Mutations in a minibinder modelled against a DUF1858 domain

The target was a bacterial DUF1858 domain-containing protein.

Target sequence: MISKDIEIEELVRTYPFSVKYLMEHGIRCIACGEPIWGTLEEAAKEKGFNAIAIDQFVSEMNQISQEEQKRKANESTHIQTDTLKL

Starting binder sequence: QLLAIIIAIYRRRIKELTQQYDQLEQQLEQLQQQGGQQSQQQQQQIKQQLDQITDQLQQLMIMYVQLMALQRRLKALRGLKKKKKQQKQHHD

Computed backbone of the complex, before any changes:
Amino acid sequence: MISKDIEIEELVRTYPFSVKYLMEHGIRCIACGEPIWGTLEEAAKEKGFNAIAIDQFVSEMNQISQEEQKRKANESTHIQTDTLKL
Amino acid sequence: QLLAIIIAIYRRRIKELTQQYDQLEQQLEQLQQQGGQQSQQQQQQIKQQLDQITDQLQQLMIMYVQLMALQRRLKALRGLKKKKKQQKQHHD
């Protein structure tokens, strides 16, 4: 589960979609030739986002994560149905 | 040694793509202020380029964080080996 205190490294490792999400919202994973090793909240505040926007980012990324988990669960569920013609 | 070179290559490529993203984003903002139908076609082309860049950045960042974690583990293991050699030495 994503929280605003999550470290950027863990966010990227555990939730890879976050790289594209953060870039599209103006939050950079790399700055000044060094990787960003802070929290999501710290990176977002550096870019001028307020607490409301940060809470929205966390909520949206958790929704994306849940949708990906639901899609993967549906793909893993298989039921052959040809014999159900009763 | 080799790992550090690979990490530097990923870091440089990520930096280059991030700079390209920033440049295209500025161009997009200027086009959005101008408006017009021709500007909308150019905006769509830039949006496609931005999407391609973010896809590449995602792949590179996934590998980069794994390489950084590996480097940290190898550094820790080398420190343990140095302590073993020092302990072997002194007892006379």

All structures and changes in binding described here were computed by a model that assessed predicted interfaces, and none was measured.

Variant 1. Q58F and Y64E altered the binder's second helix, where Q58 lay against target P16 and V19, and Y64 against target P35 and W37. The pair was predicted to be severely damaging. No reliable complex emerged, so a poorly fitting ring at 58 and an unsuitable charge at 64 both remained possible causes.

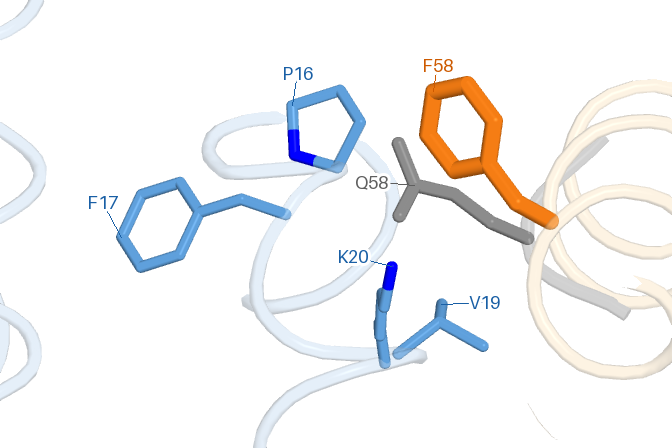
Q58F, laid onto the earlier pose, near target P16, F17, V19 and K20, with the old side chain gray, the new one orange and target residues blue. Throughout, dashed lines are the polar contacts of just the one model drawn; some don't hold up in repeat predictions, and the text doesn't count them.

Variant 2. D51W replaced an aspartate salt-bridged to target K20 but close to the like-charged E24, while R72Y removed a partner of target E9. The modelled interaction got weaker. W51 rested on K20 and Y72 made no lasting contact, so added ring packing apparently did not repay the lost charge pairing.

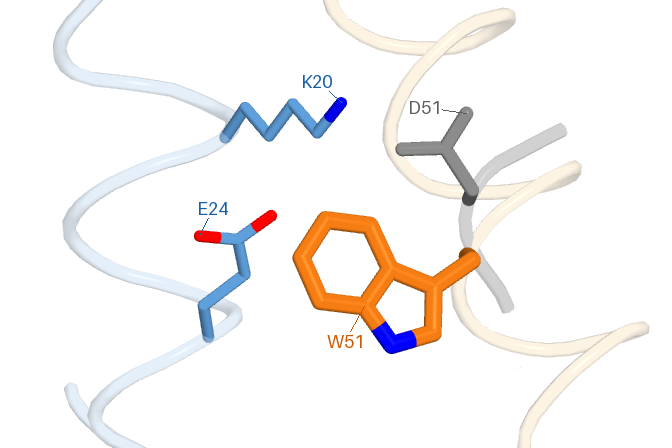
D51W beside target K20 and E24.

Variant 3. In the first helix, Y21A removed a ring lying on target M23 and R28, and E25Q neutralized a salt-bridge partner of R28. The variant underperformed in silico. Neither replacement engaged the target steadily, probably because alanine was too short and glutamine lacked the attracting charge.

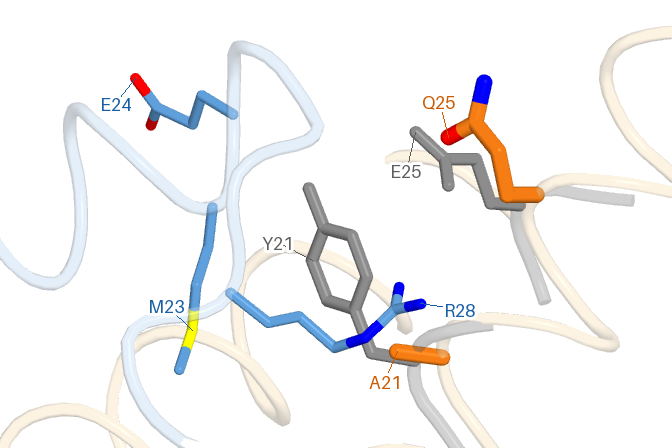
Y21A and E25Q near target M23, E24 and R28.

Variant 4. M68R changed a residue with no stable target contact, and R72H replaced the arginine paired with target E9. The modelled interface improved, and this variant became the incumbent. Neither new residue held a contact. Elsewhere, binder I14 reached target G33, and binder Y21 and Q58 hydrogen-bonded to the backbone of target M23 and K20, respectively, while the E25 salt bridge to target R28 lapsed. The same changes had appeared in variant 2, so they did not explain the gain.

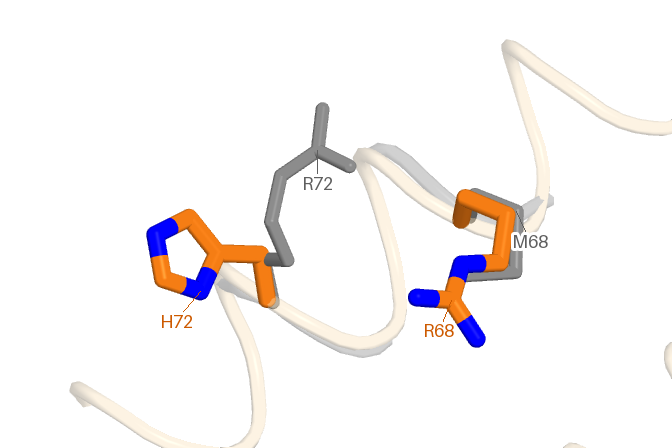
R72H and M68R, with the old binder laid onto the new pose and no target residue near enough to draw.

Variant 5. Y21L and Q58Y replaced both of those backbone-bonding residues; Q58 also touched target P16, F17 and V19. The mutations were predicted to weaken binding greatly, and the model could not place the binder with confidence. Leucine has no hydroxyl to offer, and a ring may have been too bulky at 58, as in variant 1.

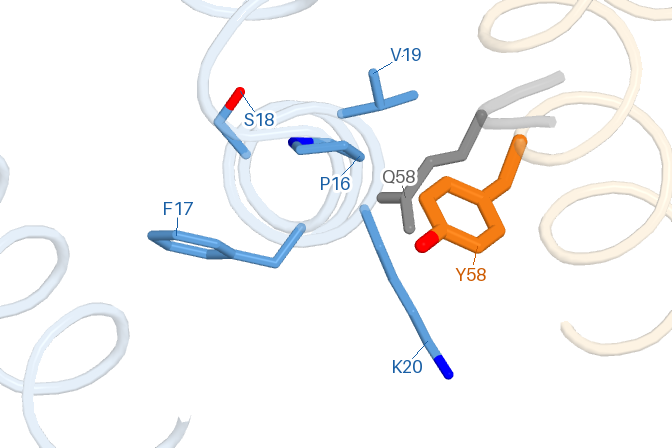
Q58Y among target residues P16 to K20.

Variant 6. T18F enlarged a residue that grazed target I30, and M61R replaced a methionine nestled among target V12, V19, I30, E34 and P35. The modelled interface deteriorated sharply, leaving no dependable pose. Burying a charge in this largely nonpolar site was a plausible cause, although F18 may have contributed.

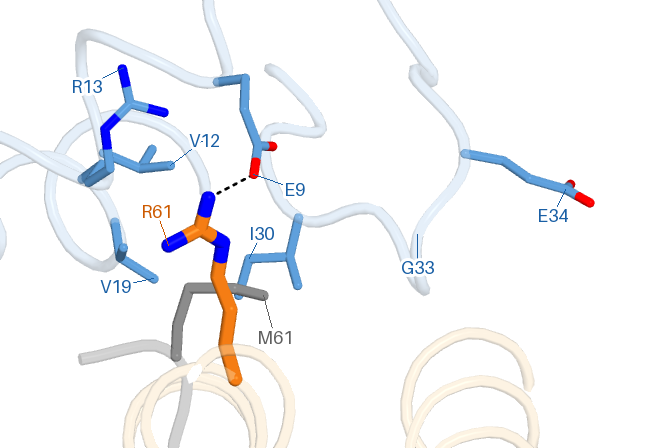
M61R near target V12, V19, I30 and E34.

Variant 7. D55L removed an aspartate that lay against target K20 and paired with its charge; Q59F changed a residue without a steady partner. The variant fell far below the incumbent in silico. Neither new side chain engaged the target, the binder shifted, and Y21 lost its backbone bond. The missing salt bridge was a likely factor.

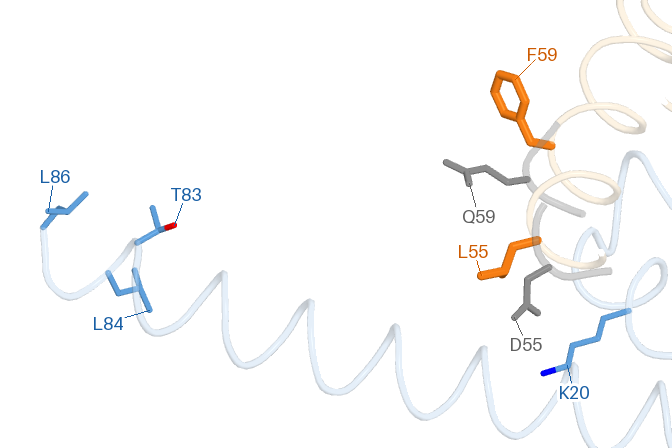
D55L and Q59F with target K20, T83, L84 and L86.

Variant 8. K15S shortened a lysine at the fringe of target C32 and G33, and D55Q substituted a neutral amide for the acid facing target K20. Predicted binding weakened markedly. S15 only brushed target I30, Q55 found no partner, and the Y21 backbone bond again disappeared. This suggested that position 55 needed charge as well as polarity.

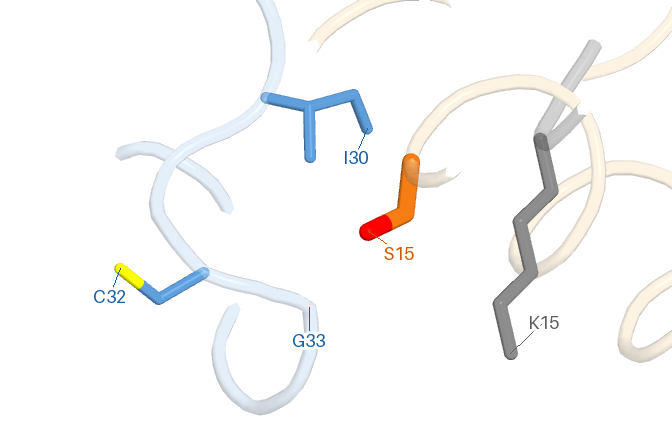
K15S near target I30, C32 and G33.

Variant 9. D51N neutralized the other partner of target K20, and Y64E replaced a ring then resting on target E34. The combination was predicted to be highly damaging. In a shifted pose, N51 hydrogen-bonded to K20, and E64 paired with target R13 but sat close to E34. Binder R68 also approached R13, so like-charge repulsion may have outweighed the new salt bridge.

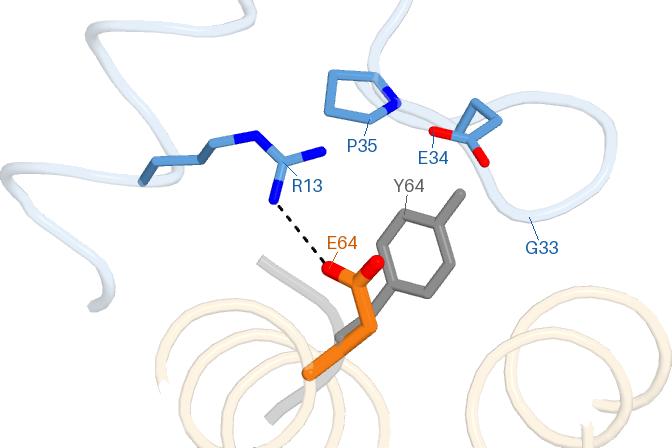
Y64E near target R13, G33, E34 and P35.

Variant 10. T18S trimmed the threonine bordering target I30, and L57F enlarged a leucine set against target M23 and I30. The modelled interaction got much weaker. S18 hydrogen-bonded to target R28 and F57 extended to target V19, while binder R11 left target G33. These contacts gave no clear reason for so large a drop.

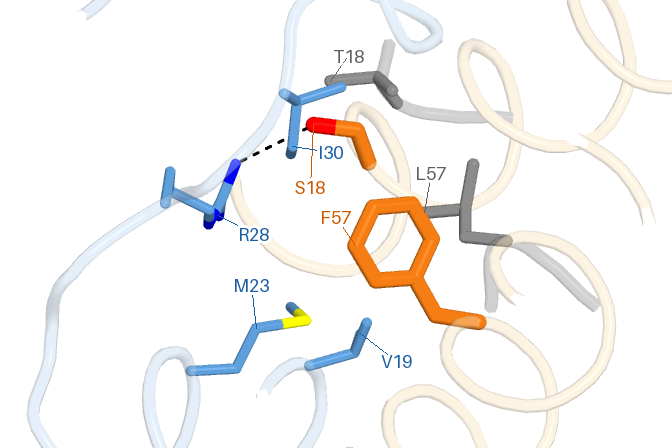
L57F and T18S with target V19, M23, R28 and I30.

Variant 11. D55Y replaced an acid paired with target K20, and M61L put a branched side chain into the site between target V12, V19 and I30. The variant underperformed in silico. Y55 made no stable contact, and binder D51 and Q58 also lost their bonds to K20. L61 kept target V19, I30 and P35 but not V12 or E34, perhaps lacking methionine's reach.

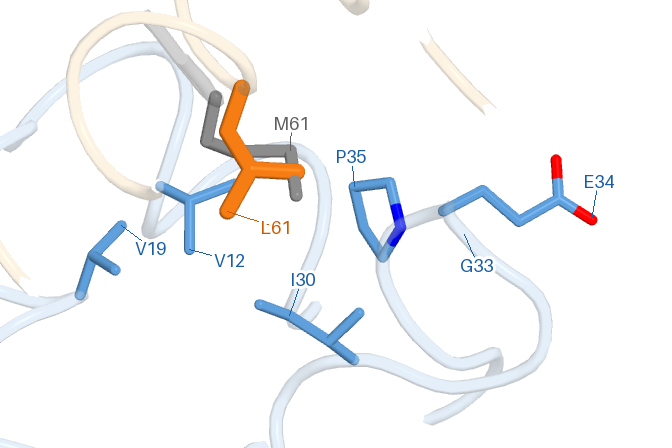
M61L among target V12, V19, I30 and P35.

Variant 12. Y21N replaced the tyrosine bonded to the target M23 backbone, and was combined with L57F beside target M23 and I30. Binding was predicted to weaken substantially. The pose moved, N21 made no lasting contact, and F57 touched target V19 and M23 but not I30. Asparagine was probably too short, and the ring at 57 may have displaced the helix.

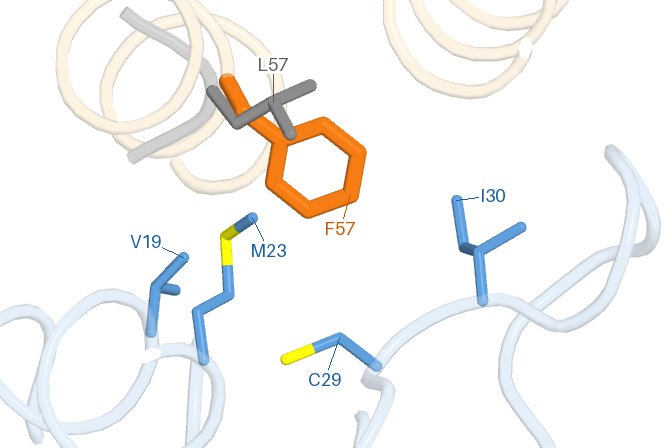
L57F near target V19, M23, C29 and I30.

Variant 13. I14H changed an isoleucine lying on target I30 and G33, and Q58Y replaced the glutamine bonded to the target K20 backbone. The modelled interface deteriorated severely. No credible pose was found, as in the earlier variants with a ring at 58, which implicated that position without clearing H14.

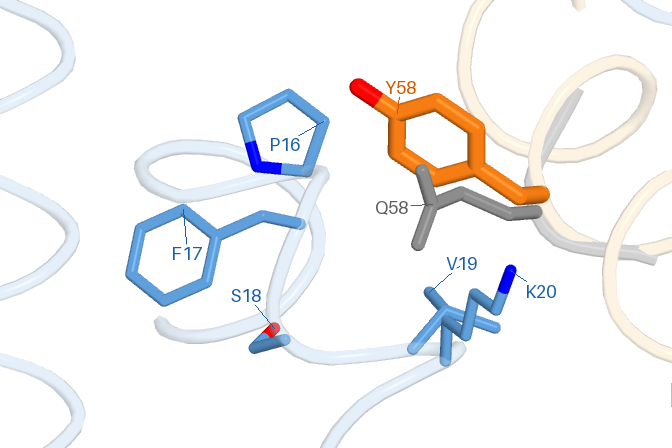
Q58Y, laid onto the earlier pose, among target residues P16 to K20.

Variant 14. R11F replaced an arginine that lay along target G33 and E34 and paired with the latter, while Y21F deleted the hydroxyl facing target M23. The pair was predicted to be damaging. In a shifted pose, F11 touched target I30, G33 and E34, and F21 touched target M23 and R28. Broader packing evidently did not replace the salt bridge and backbone hydrogen bond.

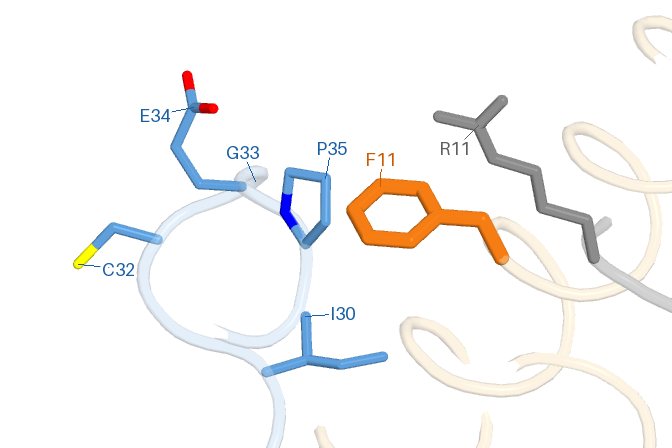
R11F near target I30, G33 and E34.

Variant 15. T54L altered a threonine against target K20 and M23, and I62W enlarged an isoleucine on target P16. The variant outperformed the incumbent in silico and replaced it, retaining R68 and H72. L54 extended its packing to target E24 and W62 stayed on P16, although binder L57 left M23. Leucine may have covered the aliphatic parts of these side chains better, and tryptophan can stack on proline, but neither contribution was isolated.

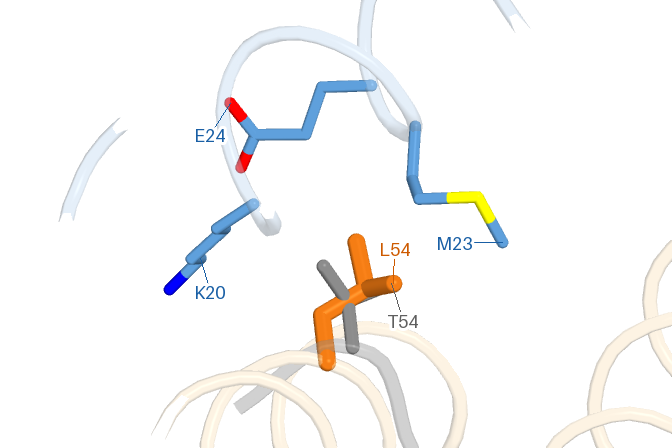
T54L against target K20, M23 and E24.

Variant 16. R11S and I14N put small polar residues where arginine touched target G33 and E34 and isoleucine touched target I30 and G33. The modelled interaction got weaker. S11 and N14 hydrogen-bonded to the backbone of target C32 and G33, respectively, but these bonds seemingly did not offset the lost packing on E34 and I30.

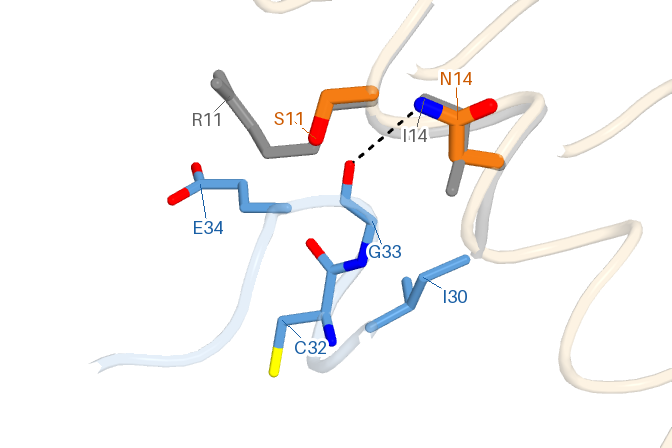
R11S and I14N beside target I30, C32, G33 and E34.

Variant 17. D22E lengthened a salt-bridge partner of target R28, and M61A truncated the methionine contacting target V12, V19, I30 and P35. The changes were predicted to weaken binding considerably. E22 preserved the bridge, whereas A61 reached only V19, and binder R11 and I14 lost contacts with the target loop. An underfilled hydrophobic site was the likelier cause.

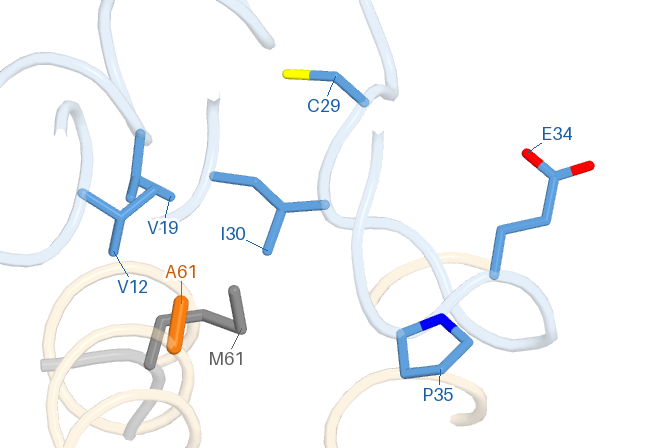
M61A near target V12, V19, I30 and P35.

Variant 18. M61S shortened the same methionine, and Y64T replaced a tyrosine that hydrogen-bonded to target E34 and lay on E34 and P35. The modelled interface deteriorated. S61 scarcely reached target V12 and I30, and T64 had no steady partner, suggesting that both were too small.

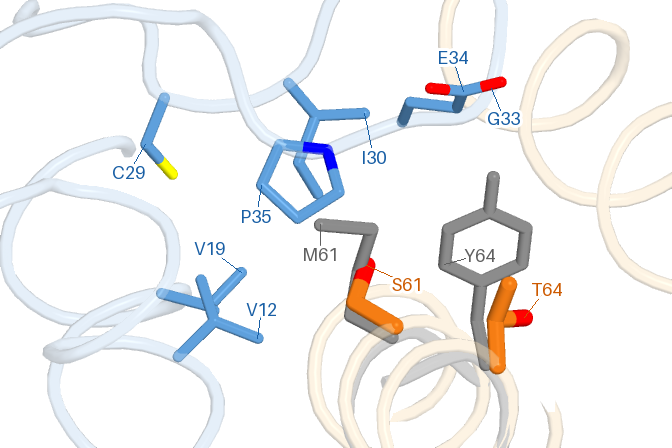
M61S and Y64T near target V12, I30, E34 and P35.

Variant 15 was the best design overall, carrying T54L, I62W, M68R and R72H. It far outperformed the starting binder in silico, and its interface was predicted with confidence.

Final binder sequence: QLLAIIIAIYRRRIKELTQQYDQLEQQLEQLQQQGGQQSQQQQQQIKQQLDQILDQLQQLMWMYVQLRALQHRLKALRGLKKKKKQQKQHHD

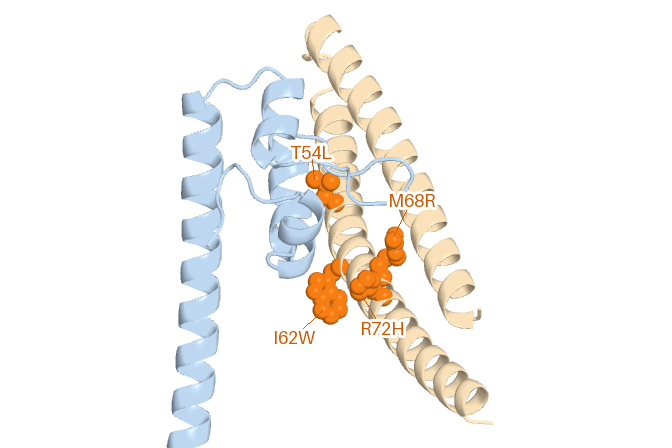
The final complex, with the target pale blue, the binder pale orange and side chains differing from the start as orange spheres.

Because mutations came in pairs, preferences at single positions remained inferences. The predictions favored a long, flexible, nonpolar residue at binder position 61, where methionine spanned target V12, V19, I30 and P35. Around it, they favored hydrophobic packing by binder I14 and L57 on target I30, L54 on target K20, M23 and E24, and W62 on target P16, with R11 along target G33 and E34. The preferred polar contacts came from binder Q58 and Y21 to the target backbone, Y64 to target E34, and acids at 51 and 55 to target K20 and at 22 to target R28. The salt bridge to target E9 appeared dispensable. The predictions argued against rings at 57 or 58, charged, branched or small residues at 61, an acid at 64, loss of the tyrosine at 21, and neutralizing either partner of target K20.